# Designing a minibinder for a PIN domain protein

The target is a PIN domain-containing protein from Gammaproteobacteria.

Target sequence: MKIEEAFDGVELVFLDTAPVIYYVEKNPHYFAVAKSVFDLIENEARLAVASPVTLAECLVAPIRNDFTQRQQEFVDFLTEGNNVSLEIIDEDTGIEAAKFRAQYNLTLSDALQVAVALQANCDALLTNDVVFKRSRGAAPGFNNTPLWGCYTGLKLEKIKNLFQKMIK

Starting binder: QNLLLDENLVPFGIIIFNDGTAVAAYFDEDDPNEFKIVVADDDGVEVHRVEAKDPEEAFELMLEVLAEFRRRNR

Co-folded model of the target and the binder:
């Protein structure tokens, strides 16, 4: 009930790496949280997208450790999961990522994730990484559309700064 | 004091919405039942300190905080 209300109007969600890892690996602390979101996607007719960057980041540790079953689990979830799909990174994605990296001092991988999510018209982005808050120069940048990727990154840096003041 | 709290706070749920709202939940490694929930939009930021038995309960509280925040700032 409450998760459905929180995602009211959210039909397409971008999956960053951490939520996928929590879900597939059944993280002892965060699996239930990830599952509640993925159950919403599967059972409530929402859609989720990820990118080849999400896939690559998920596969590094399983490949390094030769965990072939885990490798297949990540591939299956991101390519064949219910209501889950991979978007492509094409020339336009690359150009937008370069702009985001130049303007907001994002890593290339984060800039690509933001570019994919915006080009797919995602309504929300799921992550546990505050990297999207590393914006230099708080230009709005992206005109009249709410810029949840870059805009939200600036907002999260603002949240972090306020959070640090409140902790004092 | 900031260093201890910054080092102990681990984000475990961040949702960034297309309407400019963001909500995040943070876990305190030194106090497993202490969580902080941050909700913000273009106009303001709220920080809520909550007790929860586990991250799932904290996530449910995060969603409640988000819903109330949206009602007040609609």
């Amino acid at each position: 009930m409450k998760i459905e209300e929180a995602f009211d109007g959210v039909e397409l969600v971008f999956l960053d790496t951490a939520p996928v890892i929590y879900y597939v690996e059944k993280n002892p602390h965060y699996f239930a949280v990830a599952k509640s979101v993925f159950d919403l996607i599967e059972n409530e007719a929402r859609l989720a997208v990820a990118s080849p960057v999400t896939l690559a980041e998920c596969l590094v540790a399983p490949i390094r450790n030769d965990f072939t079953q885990r490798q297949q689990e990540f591939v299956d979830f991101l390519t064949e999961g219910n209501n889950v799909s991979l978007e492509i990174i094409d020339e336009d994605t690359g150009i937008e990522a370069a702009k985001f990296r130049a303007q907001y001092n994002l890593t290339l991988s984060d800039a690509l994730q933001v570019a994919v999510a915006l080009q797919a018209n995602c309504d929300a982005l799921l992550t546990n990484d505050v990297v999207f808050k590393r914006s230099r120069g708080a230009a709005p940048g992206f005109n009249n559309t709410p810029l949840w990727g870059c805009y939200t990154g600036l907002k999260l840096e603002k949240i972090k700064n306020l959070f640090q003041k409140m902790i004092k | 004091q900031n260093l201890l709290l910054d080092e102990n706070l681990v984000p475990f749920g961040i949702i960034i919405f297309n309407d400019g709202t963001a909500v995040a939940a943070y876990f305190d490694e030194d106090d497993p039942n202490e969580f902080k929930i941050v909700v913000a939009d273009d106009d303001g930021v709220e920080v809520h300190r909550v007790e929860a038995k586990d991250p799932e309960e904290a996530f449910e509280l995060m969603l409640e905080v988000l819903a109330e925040f949206r009602r007040r700032n609609r």

Every structure here is predicted, and every binding outcome is scored from a predicted interface rather than measured.

## The third strand and its surroundings

The first variant combines L to I at position 5, K to L at position 36 and A to E at position 40. Computed binding goes up. The binder settles differently, and its loop residue 5 gives up a contact with target I167. On the third strand, residue 36 has no lasting contact before or after, while E40 now grazes target L156, E157 and K160. An acid near that lysine may help, but the edits cannot be separated. All three carry forward in the current lead.

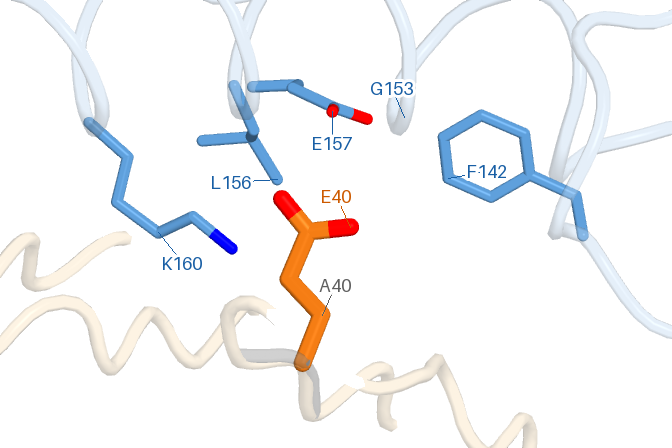
A to E at position 40 near target L156, E157 and K160, with the old side chain gray, the new one orange and target residues blue. In every panel, a dashed line is a polar contact in that particular model; a bond that most other predictions lack is treated as absent in the text.

With E to R at position 40, computed binding drops sharply. The complex can no longer be placed reliably, so the arginine's contacts are unknown. Plausibly, a long positive side chain is unwelcome near target K160.

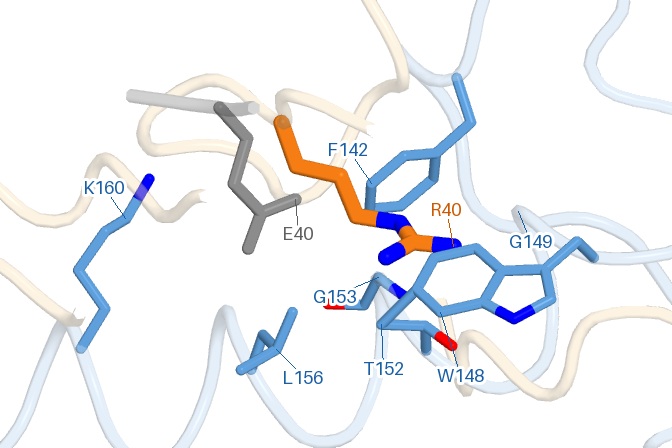
E to R at position 40, overlaid on the earlier pose, with target W148, L156 and K160.

## The edge strand and neighboring positions

Changing N to K at position 18 leaves computed binding about level. This loop residue follows the binder's first strand, which pairs edge to edge with target L125 and T127. Lysine keeps the backbone hydrogen bond to target D123 but loses asparagine's additional bond to it and the contact with target I167. Those side-chain interactions seem dispensable, and the current lead keeps N18.

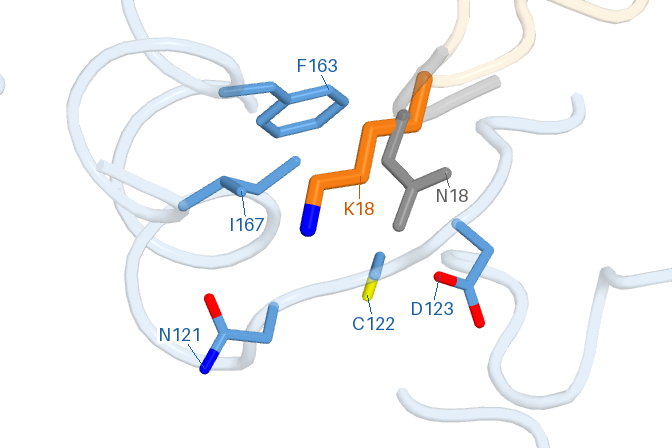
N to K at position 18, beside target D123, F163 and I167.

Next come I to T at position 14, E to Y at position 40 and P to V at position 55. Computed binding goes down, and the model gives no dependable arrangement. In the current lead, binder I14 lies against target T127, N128 and V130, and P55, in the helix, meets target H29 and Y30. Threonine offers less nonpolar surface and tyrosine removes the charge at 40, but any of the edits could be responsible.

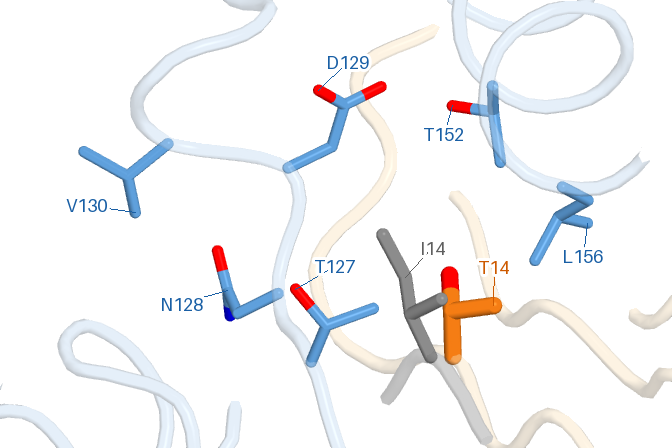
I to T at position 14, with target T127, N128 and V130.

On its own, P to A at position 55 makes little difference to computed binding. Alanine still reaches target Y30 while letting go of H29, which suggests that a small side chain is enough here. Proline stays.

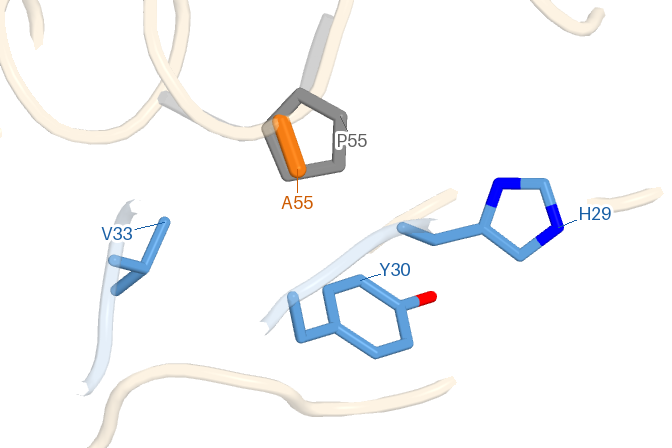
P to A at position 55, near target H29, Y30 and V33.

After V to I at position 47, computed binding falls. Neither side chain holds a contact with the target from this spot on the fourth strand. The binder moves, but the contacts do not explain the loss.

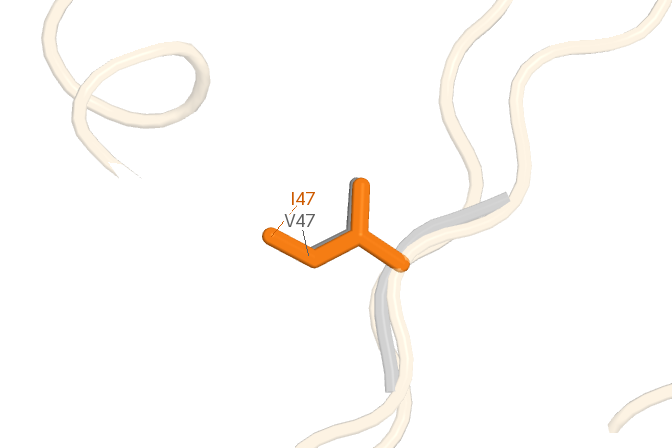
V to I at position 47, with no target residue close enough to draw.

Pairing F to I at position 17 with V to Q at position 45 sends computed binding far down and leaves the binder's placement uncertain. Binder F17 had rested against target V10 and A124, a nonpolar patch that isoleucine may fill less well. V45, on the fourth strand, had no persistent target contact, though glutamine could disturb the binder's own fold.

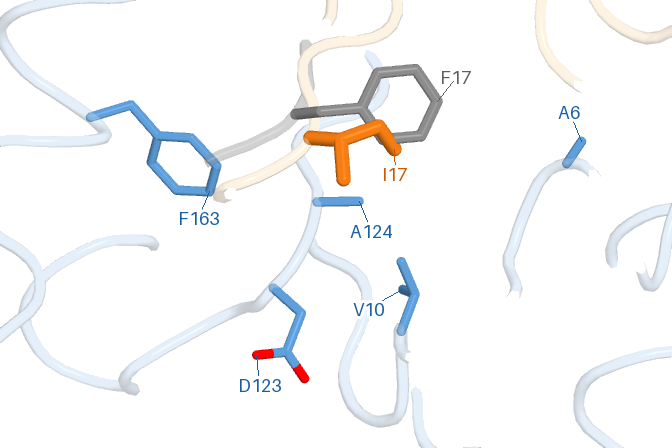
F to I at position 17, with target V10 and A124.

Computed binding goes down with N to D at position 18. The backbone bond to target D123 survives, and the aspartate touches target F163 and I167, but two negative charges now sit close together. Since lysine was tolerated, repulsion from D123 is the likely cost. As the binder moves, its F59 also leaves target V37, and its E64 loses a salt bridge to target K2.

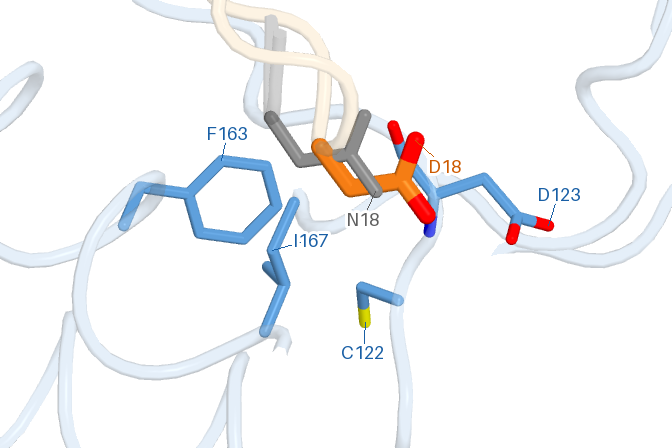
N to D at position 18, next to target D123, F163 and I167.

The variant with I to M at position 15 and V to A at position 38 also lowers computed binding. Methionine meets target F7 and L126 just as isoleucine did, and residue 38, on the third strand, engages the target in neither form. The contacts offer no explanation, although both edits remove branched residues that generally stabilize strands.

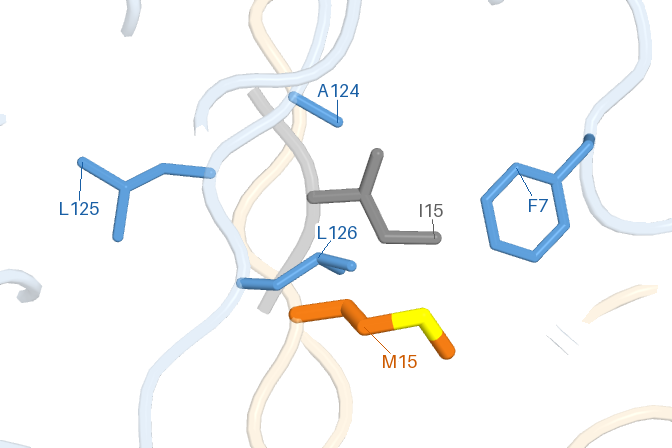
I to M at position 15, with target F7 and L126.

Taken together, F to W at position 12, L to A at position 36 and E to K at position 56 bring computed binding down. No trustworthy complex emerges. Binder F12 had nestled against target Y30 and V33, and the helix residue E56 against target A32, while L36 had no regular partner. A larger ring may crowd the first site, but the other edits remain suspects.

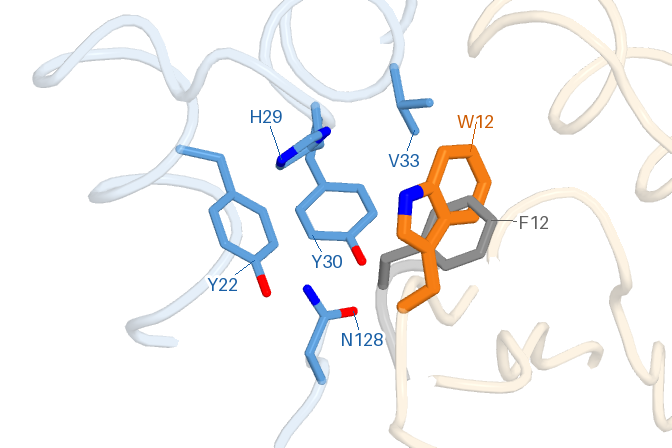
F to W at position 12, overlaid on the earlier pose, with target Y30, V33 and N128.

With G to M at position 13, computed binding rises sharply. The glycine, in the edge strand, offered only a backbone hydrogen bond to target N128. Methionine trades that for contact with target V33, probably filling nonpolar space that glycine left empty, and it may steady the strand too. In the adjusted complex, binder P11 reaches target D129, and binder F59 exchanges target V37 for I3. This variant becomes the current lead.

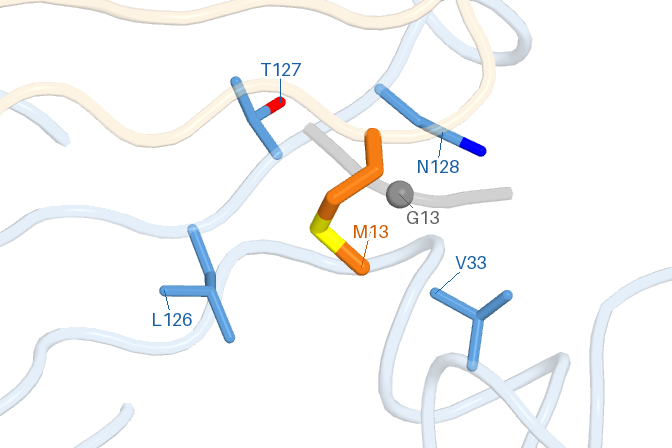
G to M at position 13, with target V33, L126 and N128.

A variant carrying N to V at position 18, G to A at position 20 and R to Y at position 49 leaves computed binding essentially unchanged. Valine keeps the backbone bond to target D123, drops the additional one and touches target F142. Binder A20, on the second strand, brushes target R136, and Y49, on the fourth, meets target F163. These added contacts bring no net benefit, and the edits are set aside.

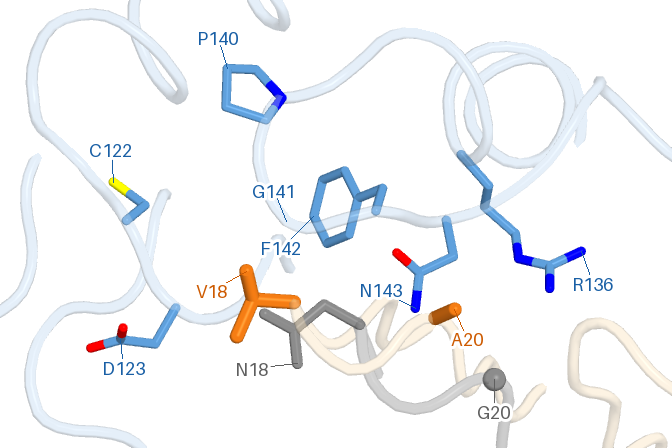
N to V at position 18 and G to A at position 20, with target D123, R136 and F142.

Computed binding declines with F to M at position 12 plus A to L at position 22. Methionine keeps target Y30 and adds V33, while leucine reaches from the second strand to target L156. Binder M13 also gains target L126, so lost contact is a poor explanation. The aromatic ring may suit Y30 better, or leucine may displace the binder.

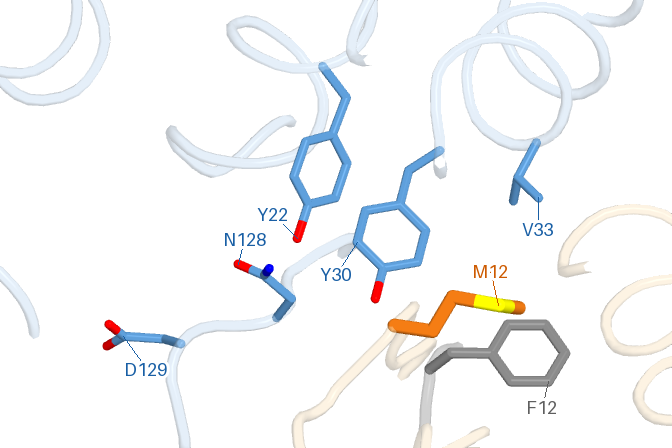
F to M at position 12, near target Y22, Y30 and V33.

## The helix and the outer strands

Combining N to K at position 18 with A to I at position 67 takes computed binding up. Lysine again keeps the backbone bond to target D123. In the binder's helix, A67 only skimmed target E5, whereas isoleucine lies against target K2, E5 and A6. Binder L63 also gains target A6, and I14 gains target V130. The lysine edit was neutral in an earlier background, so fuller helix-to-helix packing is the likelier cause. Both edits enter the current lead.

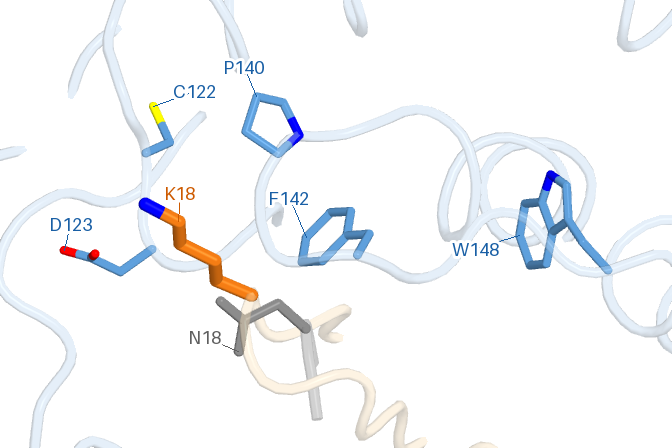
N to K at position 18, with target D123, F142 and W148.

With L to V at position 3, F to Y at position 35 and E to R at position 40, computed binding goes down steeply. Binder E40 had by now formed a salt bridge with target K155, which arginine forfeits for a glancing touch on target W148. The loop residue 3 stays unengaged, and binder Y35 just reaches target Y30. The charge reversal is the main suspect, given its earlier effect alone.

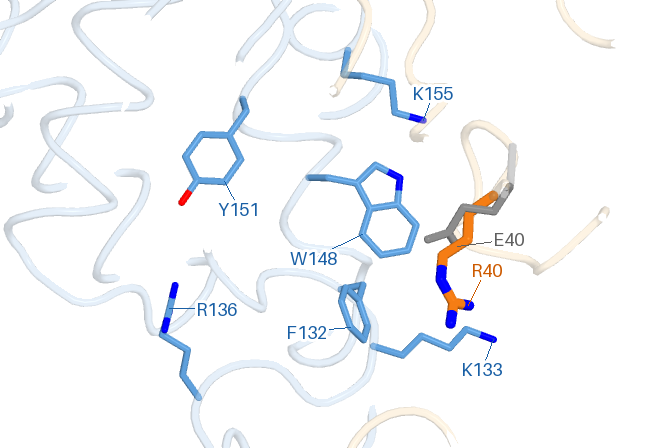
E to R at position 40, with target R136, W148 and K155.

Tested alone, F to Y at position 35 barely moves computed binding. Neither ring on the third strand keeps a target contact, so this edit is unlikely to have driven the preceding drop. Phenylalanine stays.

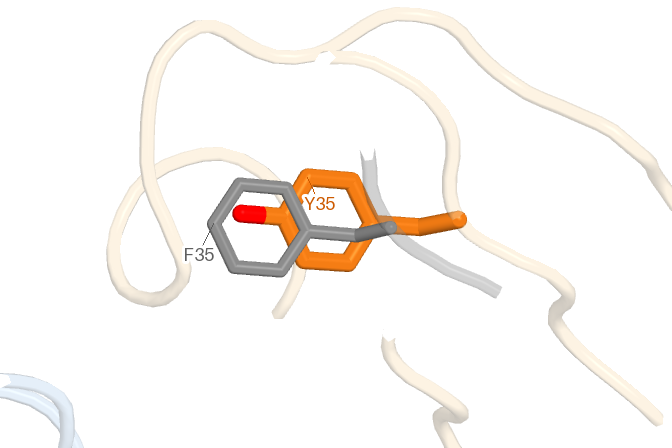
F to Y at position 35, with no target residue near enough to show.

For P to I at position 55, computed binding goes down. Isoleucine retains target Y30 and loses H29, but so did alanine, at no apparent cost. Its branched bulk is therefore the likelier problem, which would also fit the earlier variant containing valine here.

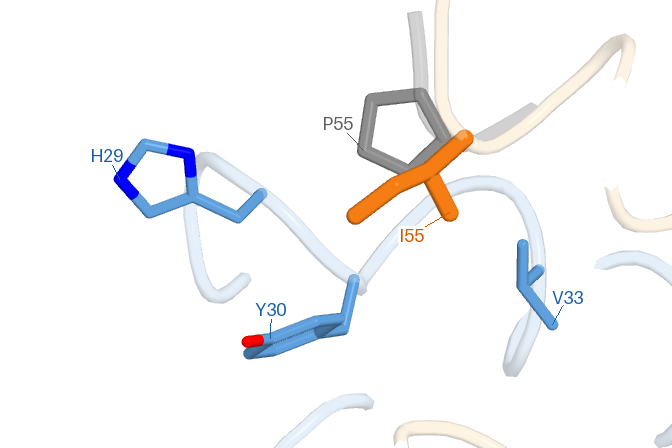
P to I at position 55, beside target H29, Y30 and V33.

Computed binding holds steady with Y to L at position 26 and D to A at position 42. Leucine gives up the tyrosine's faint contacts from the second strand to target V130 and I159, and the loop residue 42 has no stable partner either way. Both sites appear peripheral, and neither edit is kept.

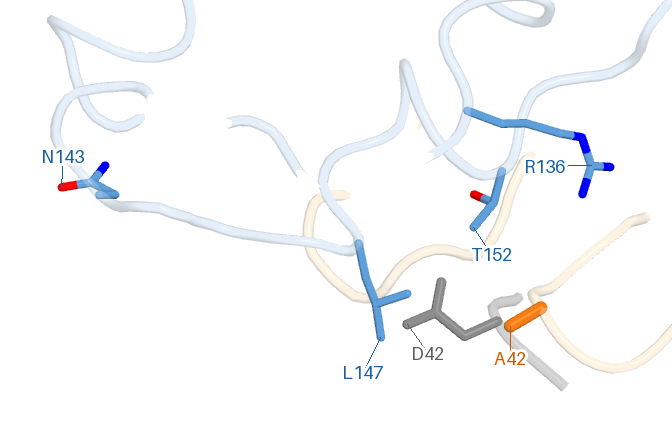
D to A at position 42, with target R136, N143 and L147.

## What the target asks of a binder

The best design overall carries I5, M13, K18, L36, E40 and I67. Its computed binding is far above that of the starting binder, and its interface is predicted with confidence.

Final binder: QNLLIDENLVPFMIIIFKDGTAVAAYFDEDDPNEFLIVVEDDDGVEVHRVEAKDPEEAFELMLEVLIEFRRRNR

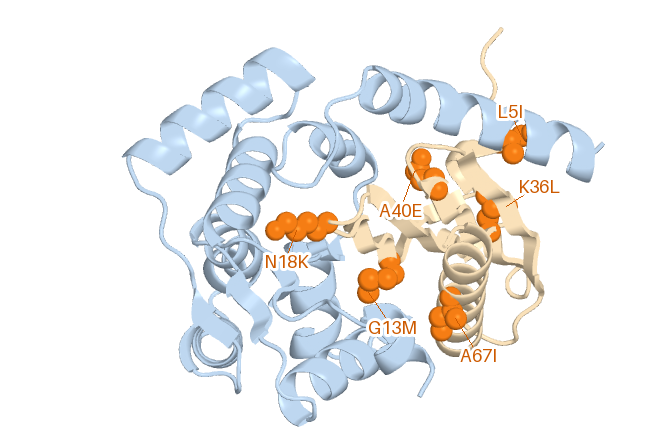
The final complex, with the target pale blue, the binder pale orange and side chains changed from the start as orange spheres.

The predictions favor an edge strand whose backbone at binder positions 14, 16 and 18 pairs with target T127, L125 and D123. Its side chains should be nonpolar: F12 against target Y30, I14 by target V130, I15 against target F7 and L126, and F17 over target V10 and A124. The clearest single gain comes from M13, which reaches target V33.

Alongside it, the models favor a helix that lays binder F59, L63, L66 and I67 against the target surface around I3 and A6, with binder E64 and R71 forming salt bridges to target K2 and E5. On the sheet, they favor an acid at binder position 40, facing target K155. Binder I5, L9, L36, V47 and R49 cover target L162, F163 and M166, though no variant isolates the value of those contacts.

The predictions argue against arginine at binder position 40, aspartate at 18, and isoleucine at 47 or 55, with proline or alanine preferred at 55. Replacing F12, I14, I15 or F17 also looks risky, although each was changed only alongside other edits.